# A nanobody against the putative HNH nuclease YajD

The starting design is a nanobody that sits with its CDR2, CDR3 and part of its framework against YajD, a putative HNH nuclease from Bacillales. All structures and binding outcomes here come from computation, not experiment.

Target sequence, possibly one domain of the protein: MNFYKLKIWKNKRVKVLKRDSYECQECKRYGRNRTATTVHHCNPLETHPQWRLESWNLLSLCTTCHDKMHDRNNNVLTTLGEYWRERVTKVSPLPRNISTKQQRTEEEDLFQ

Starting nanobody: EVQLVESGGGLVQAGGSLRLSCVASGITLDDHGMAWYRQPPGNERDWVATIADDDTSYADSVKGRFTVSRDNAKNTLYLQMNSLEPEDTATYYCWDYEDEIWGQGTLVTVSS

Backbone model:
């Protein structure tokens, strides 16, 4: 089944848009307010399917900025796509020893 | 508050089968994407399988041998593991994508 048609994805998409105030996060870096129209997988679905529903891996973008993330000819991320991939992966919750399972909600709030 | 409790681990011979359970409380399981991860002794936690709505996906190393499922009436996530290999030896954890929490883990040991 197509992942993007799943109910759980549609719900996650709305939550991420709300987290990002429906603003394109790339435009926001340059002081511009542009409405986000898509939610981008910073670590792509094809290479990191395990992170497809991770809020820290998801970024609200306008269509123009979303297109800038992908090199269609080579099926890889652009330099800008790699910038965001590295940035979100750096702040990703890392696996912890089982005895310390308590702080992930606070880390999710850091992406807002 | 959300809690995840894994069970069903144990010692099994190569070629054998085992079913793991993850009982959730504080959530309605069908509203959340859920995953199984495993941590081999002395190694990092590796992704095993994801279920979201009725969609499932698997790491290449377990495709065809492991099946993730859930029973919404029991609020329980399952991992059926068949054709077990010594390389499957690990502590298995369930993961909630929405709340970003881990269970305590259940140890699976596969002997030669």
């Amino acid at each position: 089944m197509n992942f993007y048609k799943l109910k759980i994805w549609k719900n996650k998409r709305v939550k991420v848009l709300k987290r990002d105030s429906y603003e394109c996060q790339e435009c926001k870096r340059y002081g511009r307010n542009r409405t986000a129209t898509t939610v981008h997988h910073c670590n792509p679905l094809e290479t990191h399917p395990q992170w497809r529903l991770e809020s820290w891996n998801l970024l609200s973008l306008c269509t123009t900025c979303h297109d800038k993330m992908h090199d269609r000819n080579n099926n890889v991320l652009t330099t800008l796509g790699e910038y965001w991939r590295e940035r979100v992966t750096k702040v990703s919750p890392l696996p912890r020893n089982i005895s310390t399972k308590q702080q992930r909600t606070e880390e999710e709030d850091l992406f807002q | 508050e959300v809690q995840l409790v894994e069970s069903g681990g144990g010692l099994v011979q190569a070629g054998g089968s085992l079913r793991l359970s993850c009982v959730a409380s504080g959530i309605t399981l069908d509203d959340h994407g859920m995953a199984w991860y495993r941590q081999p002794p002395g190694n990092e936690r590796d992704w095993v399988a994801t279920i979201a709505d009725d969609d499932t996906s698997y790491a290449d190393s377990v495709k065809g041998r492991f099946t993730v499922s859930r029973d919404n009436a029991k609020n329980t996530l399952y991992l059926q593991m068949n054709s077990l290999e010594p390389e499957d030896t690990a502590t298995y954890y369930c993961w909630d994508y929405e709340d970003e929490i881990w269970g305590q883990g259940t140890l699976v040991t596969v002997s030669s």

Residues are numbered sequentially along each chain, not by an antibody scheme. In CDR2, Ala52 and Asp53 rest on the target's helical Ile8, while Asp55 and Ser57 engage its Arg52. In CDR3, Trp95 and Tyr97 cover the target's loop around Glu54, and Glu98 pairs with its Lys12 and Lys15. Framework residues Arg45, Trp47 and Tyr93 add packing on the target's loops.

Every mutation is made in the nanobody, and each design is compared with the parent, the best design so far.

## CDR1 and CDR2 around the target's Ile8

What happens with Thr50Val/Asp53Lys, both in CDR2? The pair is predicted to impair binding, and the design has no reliable pose. Thr50 only grazes the target's Arg52, but Asp53 hydrogen-bonds to the backbone of the target's Lys7 and Ile8. Lysine cannot accept such bonds and brings positive charge near Lys7, making it the likelier cause, though the two mutations are not separated.

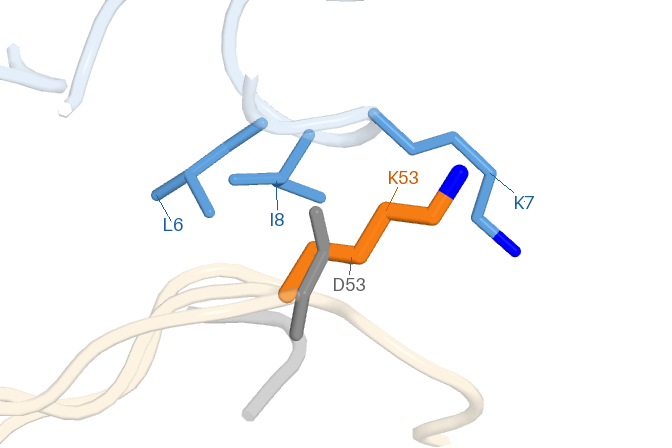
Asp53Lys, laid onto the parent's pose by the target's Leu6, Lys7 and Ile8, with the old side chain gray, the new one orange and target residues blue. Only one of the repeated predictions is pictured each time, with dashes for its possible hydrogen bonds; the discussion ignores those that don't recur across predictions.

Does Asp30Glu in CDR1 make a difference? Predicted affinity increases, and this design becomes the parent. Asp30 has no lasting contact with the target, whereas the longer glutamate just brushes its Ile8. The pose also shifts, and so faint a contact does not by itself explain the gain.

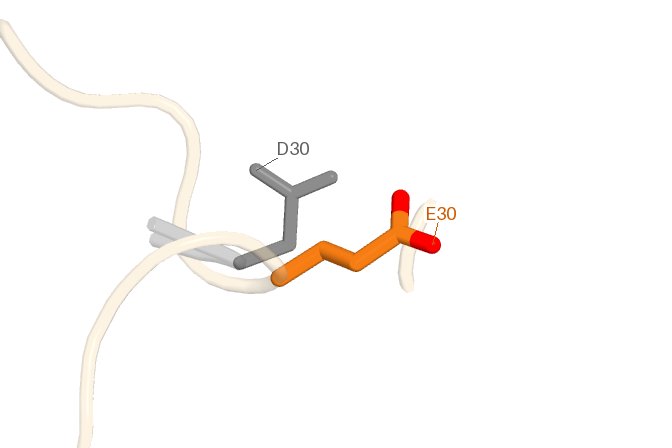
Asp30Glu, with no target residue close enough to be drawn.

How does His32Arg/Ser57Asp, spanning CDR1 and CDR2, fare? Computed binding goes down sharply, with no dependable placement on the target. In the parent, His32 skims the target's Ile8 and Ser57 hydrogen-bonds to its Arg52. Aspartate might seem a natural partner for that arginine, but Asp55 already pairs with it. Crowded negative charges, or a bulky Arg32 near the lysine-rich helix, could be responsible.

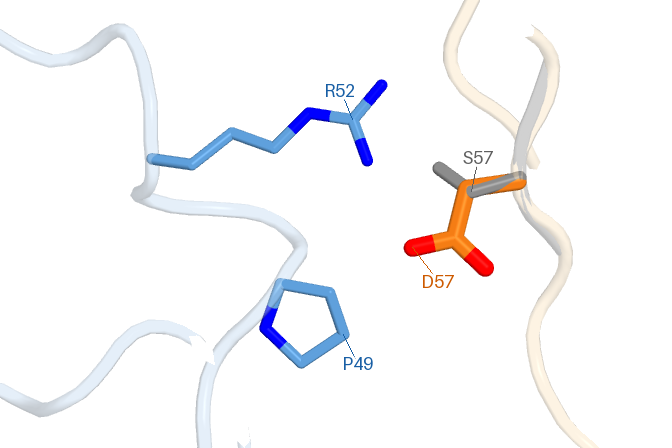
Ser57Asp, laid onto the parent's pose beside the target's Pro49 and Arg52.

What about Gly33Pro in CDR1? It is predicted to diminish binding greatly, and no trustworthy pose emerges. Gly33 lies in light contact with the target's Ile8 and Leu53. Proline's nonpolar ring suits such neighbors chemically, so the difficulty may be a lack of room or backbone freedom in this parent.

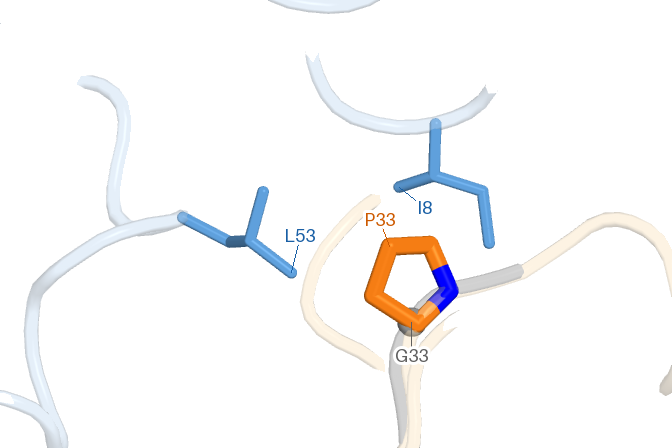
Gly33Pro, laid onto the parent's pose next to the target's Ile8 and Leu53.

Where does His32Ile/Asp53Arg lead? Predicted affinity decreases steeply, and the pose is uncertain. His32 contributes little direct contact, while Asp53 in this parent packs on the target's Leu6 and Ile8 as well as bonding to the backbone. Arginine, like lysine, is a hydrogen-bond donor where an acceptor seems needed, although Ile32 may share the blame.

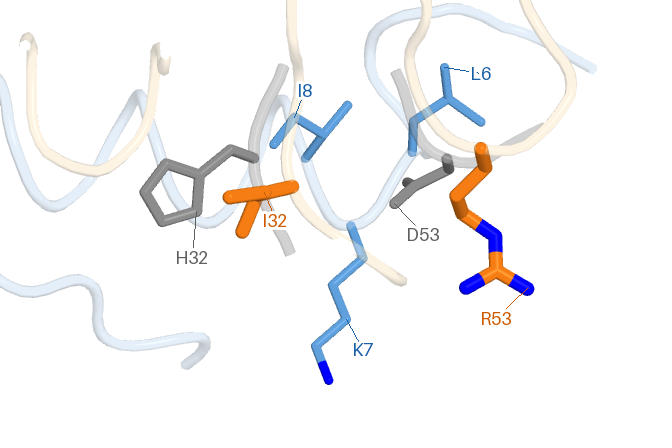
Asp53Arg and His32Ile, with the target's Leu6, Lys7 and Ile8.

And Asp53Trp/Asp99Gln, in CDR2 and CDR3? This combination is predicted to impair binding severely, leaving no credible pose. Tryptophan offers plenty of nonpolar surface for the target's Leu6 and Ile8, but cannot reproduce aspartate's backbone bonds. Asp99 only grazes the target's Arg96, yet its replacement may also matter.

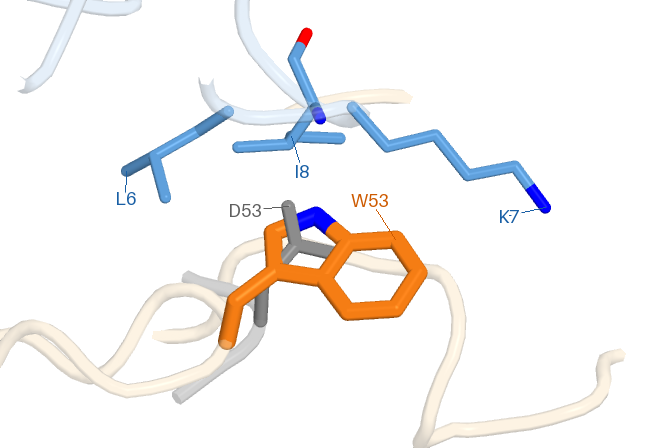
Asp53Trp beside the target's Leu6, Lys7 and Ile8.

## CDR3 and the target's charged surface

What follows from Asp31Ala/Tyr97Leu, in CDR1 and CDR3? Computed binding falls a long way, and the design cannot be placed with confidence. In the parent, Asp31 forms a salt bridge with the target's Lys7. Tyr97 lies against the target's Leu53 and Glu54 and hydrogen-bonds to the backbone of its Gln50. Neither new side chain can make those polar bonds, so either loss could contribute.

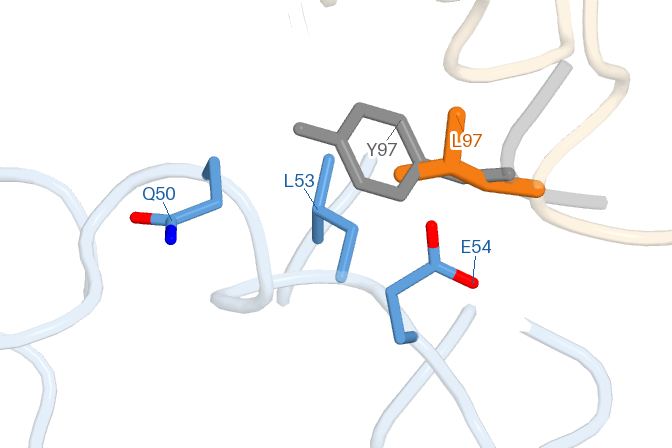
Tyr97Leu with the target's Gln50, Leu53 and Glu54.

How does Asp99Leu in CDR3 do on its own? Predicted affinity drops heavily, again without a reliable pose. Asp99's slight touch on the target's Arg96 hardly explains a loss this large. The aspartate may help shape CDR3, or its charge may complement this basic target from a distance.

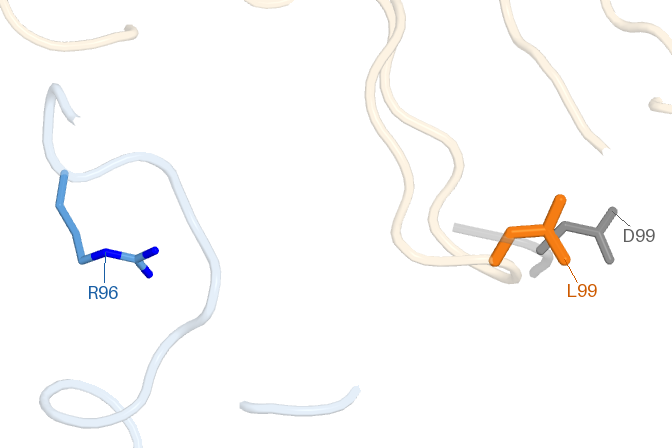
Asp99Leu near the target's Arg96.

Does the neighboring Glu98Asp change anything? It is predicted to diminish binding. Like the glutamate, Asp98 forms salt bridges with the target's Lys12 and Lys15, but the pose shifts and framework Trp47 loses its packing on the target's Pro49. The shorter side chain may keep its partners only by pulling the nanobody out of position.

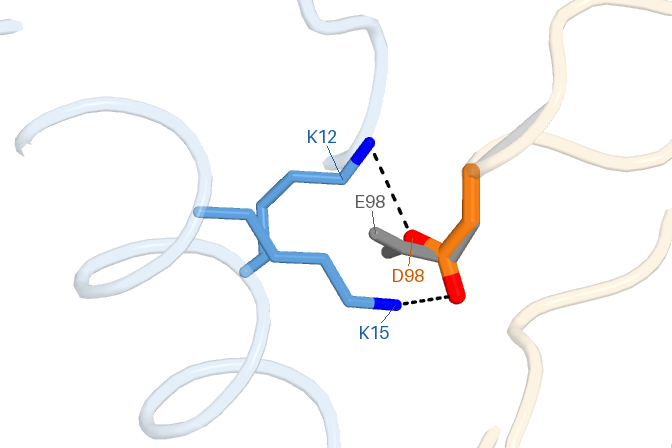
Glu98Asp with the target's Lys12 and Lys15, the parent laid onto the new pose.

## CDR1 and CDR2 between the target's helix and loop

What does His32Asn/Ser57Val do? The pair is predicted to improve binding, and both mutations pass into the new parent. Asn32 skims the target's Ile8 much as histidine does. Val57 trades serine's hydrogen bond to the target's Arg52 for packing on both Pro49 and Arg52. A small nonpolar side chain plausibly suits the proline ring and arginine's carbon chain, but neither mutation is tested alone.

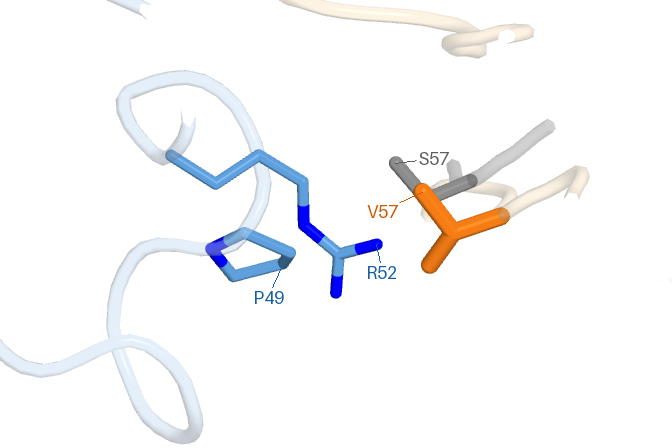
Ser57Val beside the target's Pro49 and Arg52.

What is the effect of Asp53Gly? Computed binding goes down drastically, and no firm pose is found. The parent's Asp53 packs on the target's Leu6, Lys7 and Ile8 and keeps its backbone hydrogen bonds. Glycine adds neither bulk nor positive charge, so this result suggests that the aspartate itself matters, perhaps by capping exposed backbone NH groups at the start of the helix.

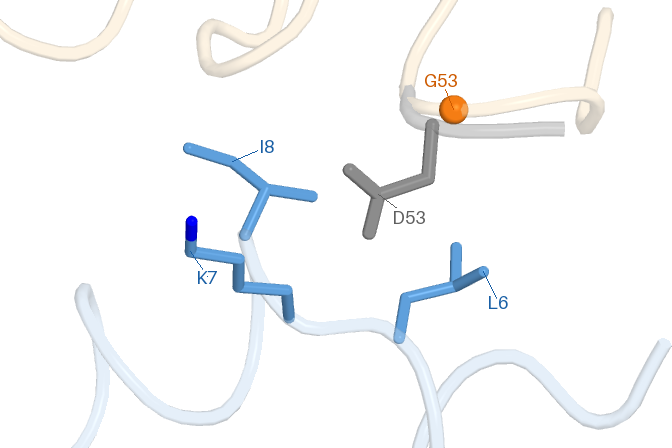
Asp53Gly by the target's Leu6, Lys7 and Ile8.

How does Gly33Pro behave in the parent carrying Asn32 and Val57? Predicted affinity again decreases sharply, with the pose unresolved. Gly33 still sits lightly against the target's Ile8 and Leu53, and the mutations at 32 and 57 apparently do nothing to accommodate the ring.

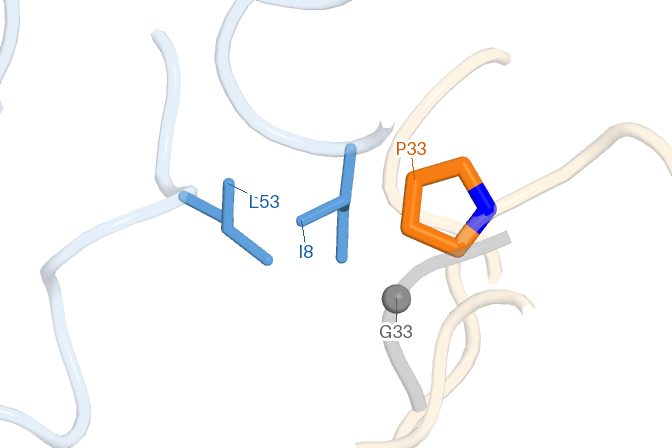
Gly33Pro with the target's Ile8 and Leu53.

What comes of Gly33Thr/Ala52Arg? Together they are predicted to weaken binding greatly, and the design lacks a convincing pose. The parent's Gly33 and Ala52 both face the target's Ile8, with the alanine packed against it. A long, charged arginine probably fits poorly in that close nonpolar contact, and threonine adds further bulk, but their effects cannot be told apart.

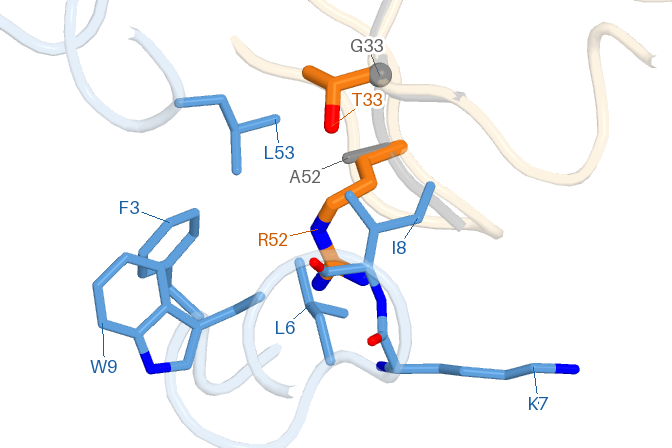
Ala52Arg and Gly33Thr, laid onto the parent's pose among the target's Phe3, Leu6, Lys7, Ile8, Trp9 and Leu53.

## Around the target's Leu53 and Leu6

What happens with Tyr97Ser in CDR3? Computed binding goes down by a wide margin, and no reliable pose remains. Serine keeps a hydroxyl but is probably too short for tyrosine's bond to the backbone of the target's Gln50. Removing the ring may also leave the target's Leu53 poorly covered.

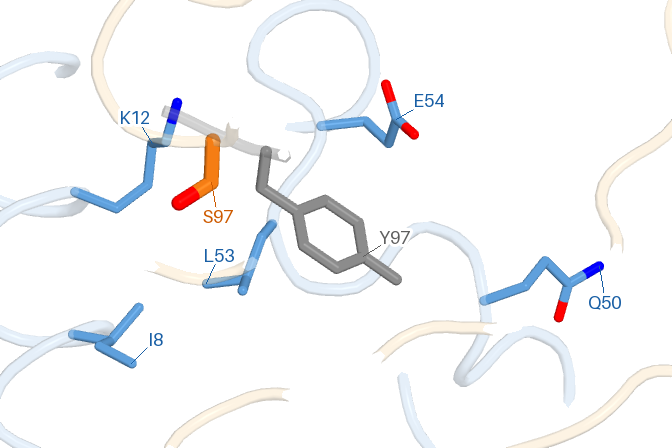
Tyr97Ser with the target's Ile8, Lys12, Gln50, Leu53 and Glu54.

How does Asp55Phe in CDR2 fare? It is predicted to impair binding strongly, leaving the placement in doubt. Asp55 packs on the target's Leu6 and forms a salt bridge with its Arg52. Phenylalanine could suit the leucine, but it gives up the charge pairing and may be too large.

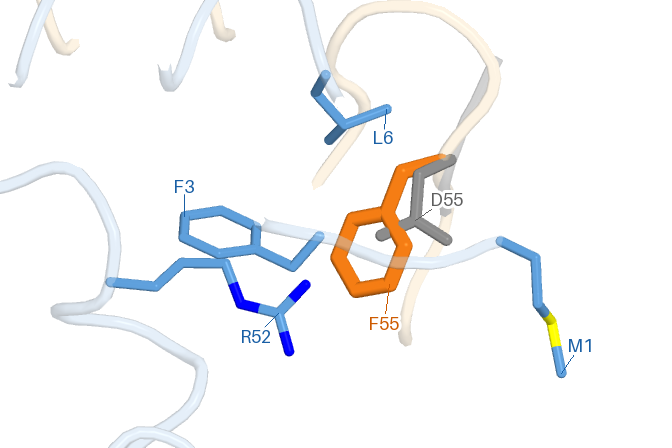
Asp55Phe, laid onto the parent's pose near the target's Met1, Phe3, Leu6 and Arg52.

What about the same side chain two positions earlier, Asp53Phe? Predicted affinity falls steeply, with no dependable pose. An aromatic ring cannot take over the hydrogen bonds to the backbone of the target's Lys7 and Ile8. With glycine and phenylalanine each giving a predicted loss alone, the simplest reading is that this spot needs a compact acceptor.

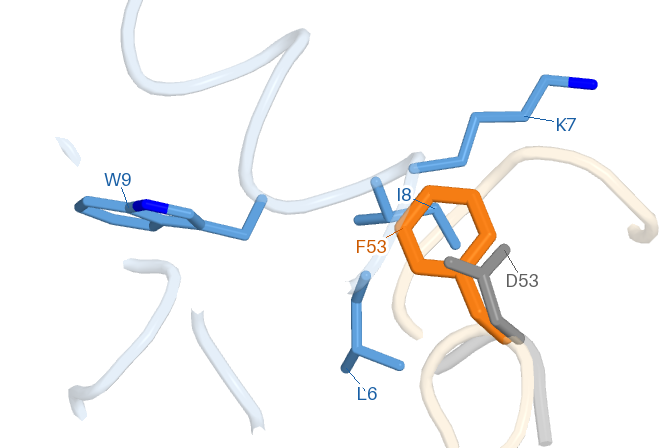
Asp53Phe, laid onto the parent's pose by the target's Leu6, Lys7, Ile8 and Trp9.

What does Gly33Pro/Tyr97Ser give? The combination is predicted to boost binding and becomes the parent, although each mutation alone causes a large predicted loss in the same background. Pro33 now packs on the target's Ile8 and Leu53, which glycine only grazes. Ser97 gives up tyrosine's contacts and hydrogen-bonds to the target's Glu54. Elsewhere, Trp95 gains packing on the target's Pro93, while Trp47 loses its contact with Pro49 and Val57 its packing on Arg52.

The two positions seem to share the space over the target's Leu53. Proline and tyrosine together may crowd it, while glycine and serine may leave a gap. With proline and serine, the job of covering the leucine passes from CDR3 to CDR1.

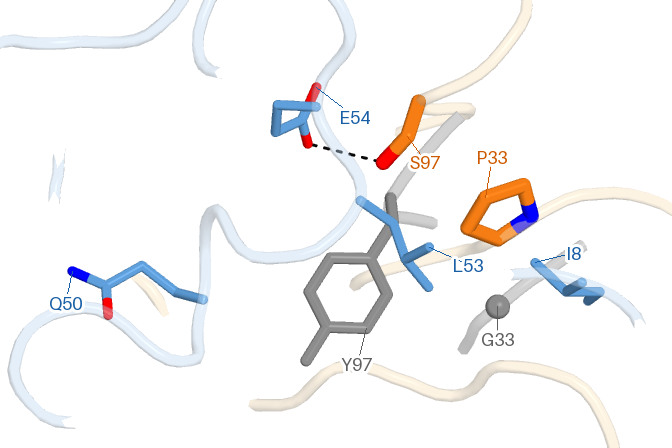
Tyr97Ser and Gly33Pro with the target's Ile8, Gln50, Leu53 and Glu54.

## The interface as a whole

The best design carries Asp30Glu/His32Asn/Gly33Pro/Ser57Val/Tyr97Ser. Its predicted binding is far better than that of the start, though the modelled interface is only moderately certain.

Its sequence: EVQLVESGGGLVQAGGSLRLSCVASGITLEDNPMAWYRQPPGNERDWVATIADDDTVYADSVKGRFTVSRDNAKNTLYLQMNSLEPEDTATYYCWDSEDEIWGQGTLVTVSS

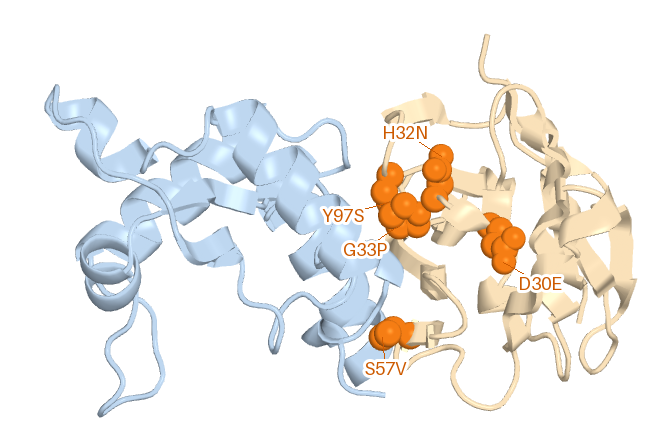
The whole final complex, with the target pale blue, the nanobody pale orange and side chains that differ from the start as orange spheres.

The predictions favor a compact, acidic CDR2, with Asp53 bonded to the backbone of the target's Lys7 and Ile8, Asp55 paired with its Arg52, and a small Ala52 against its Ile8. In CDR3 they favor glutamate's full reach from position 98 to the target's Lys12 and Lys15, and keeping Asp99 despite its faint contact. Glu30 and the Asn32/Val57 pair are also favored, with valine resting on the target's Pro49.

Positions 33 and 97 are best chosen together: proline to cover the target's Ile8 and Leu53, and serine to bond to its Glu54. Trp95 also bonds to Glu54 and, with framework Tyr37, Arg45 and Trp102, packs on the target's Pro93 to Pro95 loop, though these nanobody positions are untested.

The predictions argue against replacing the aspartates at 53, 55 and 99, shortening Glu98, bringing bulky positive side chains toward the target's lysine-rich helix, or introducing either Pro33 or Ser97 without the other.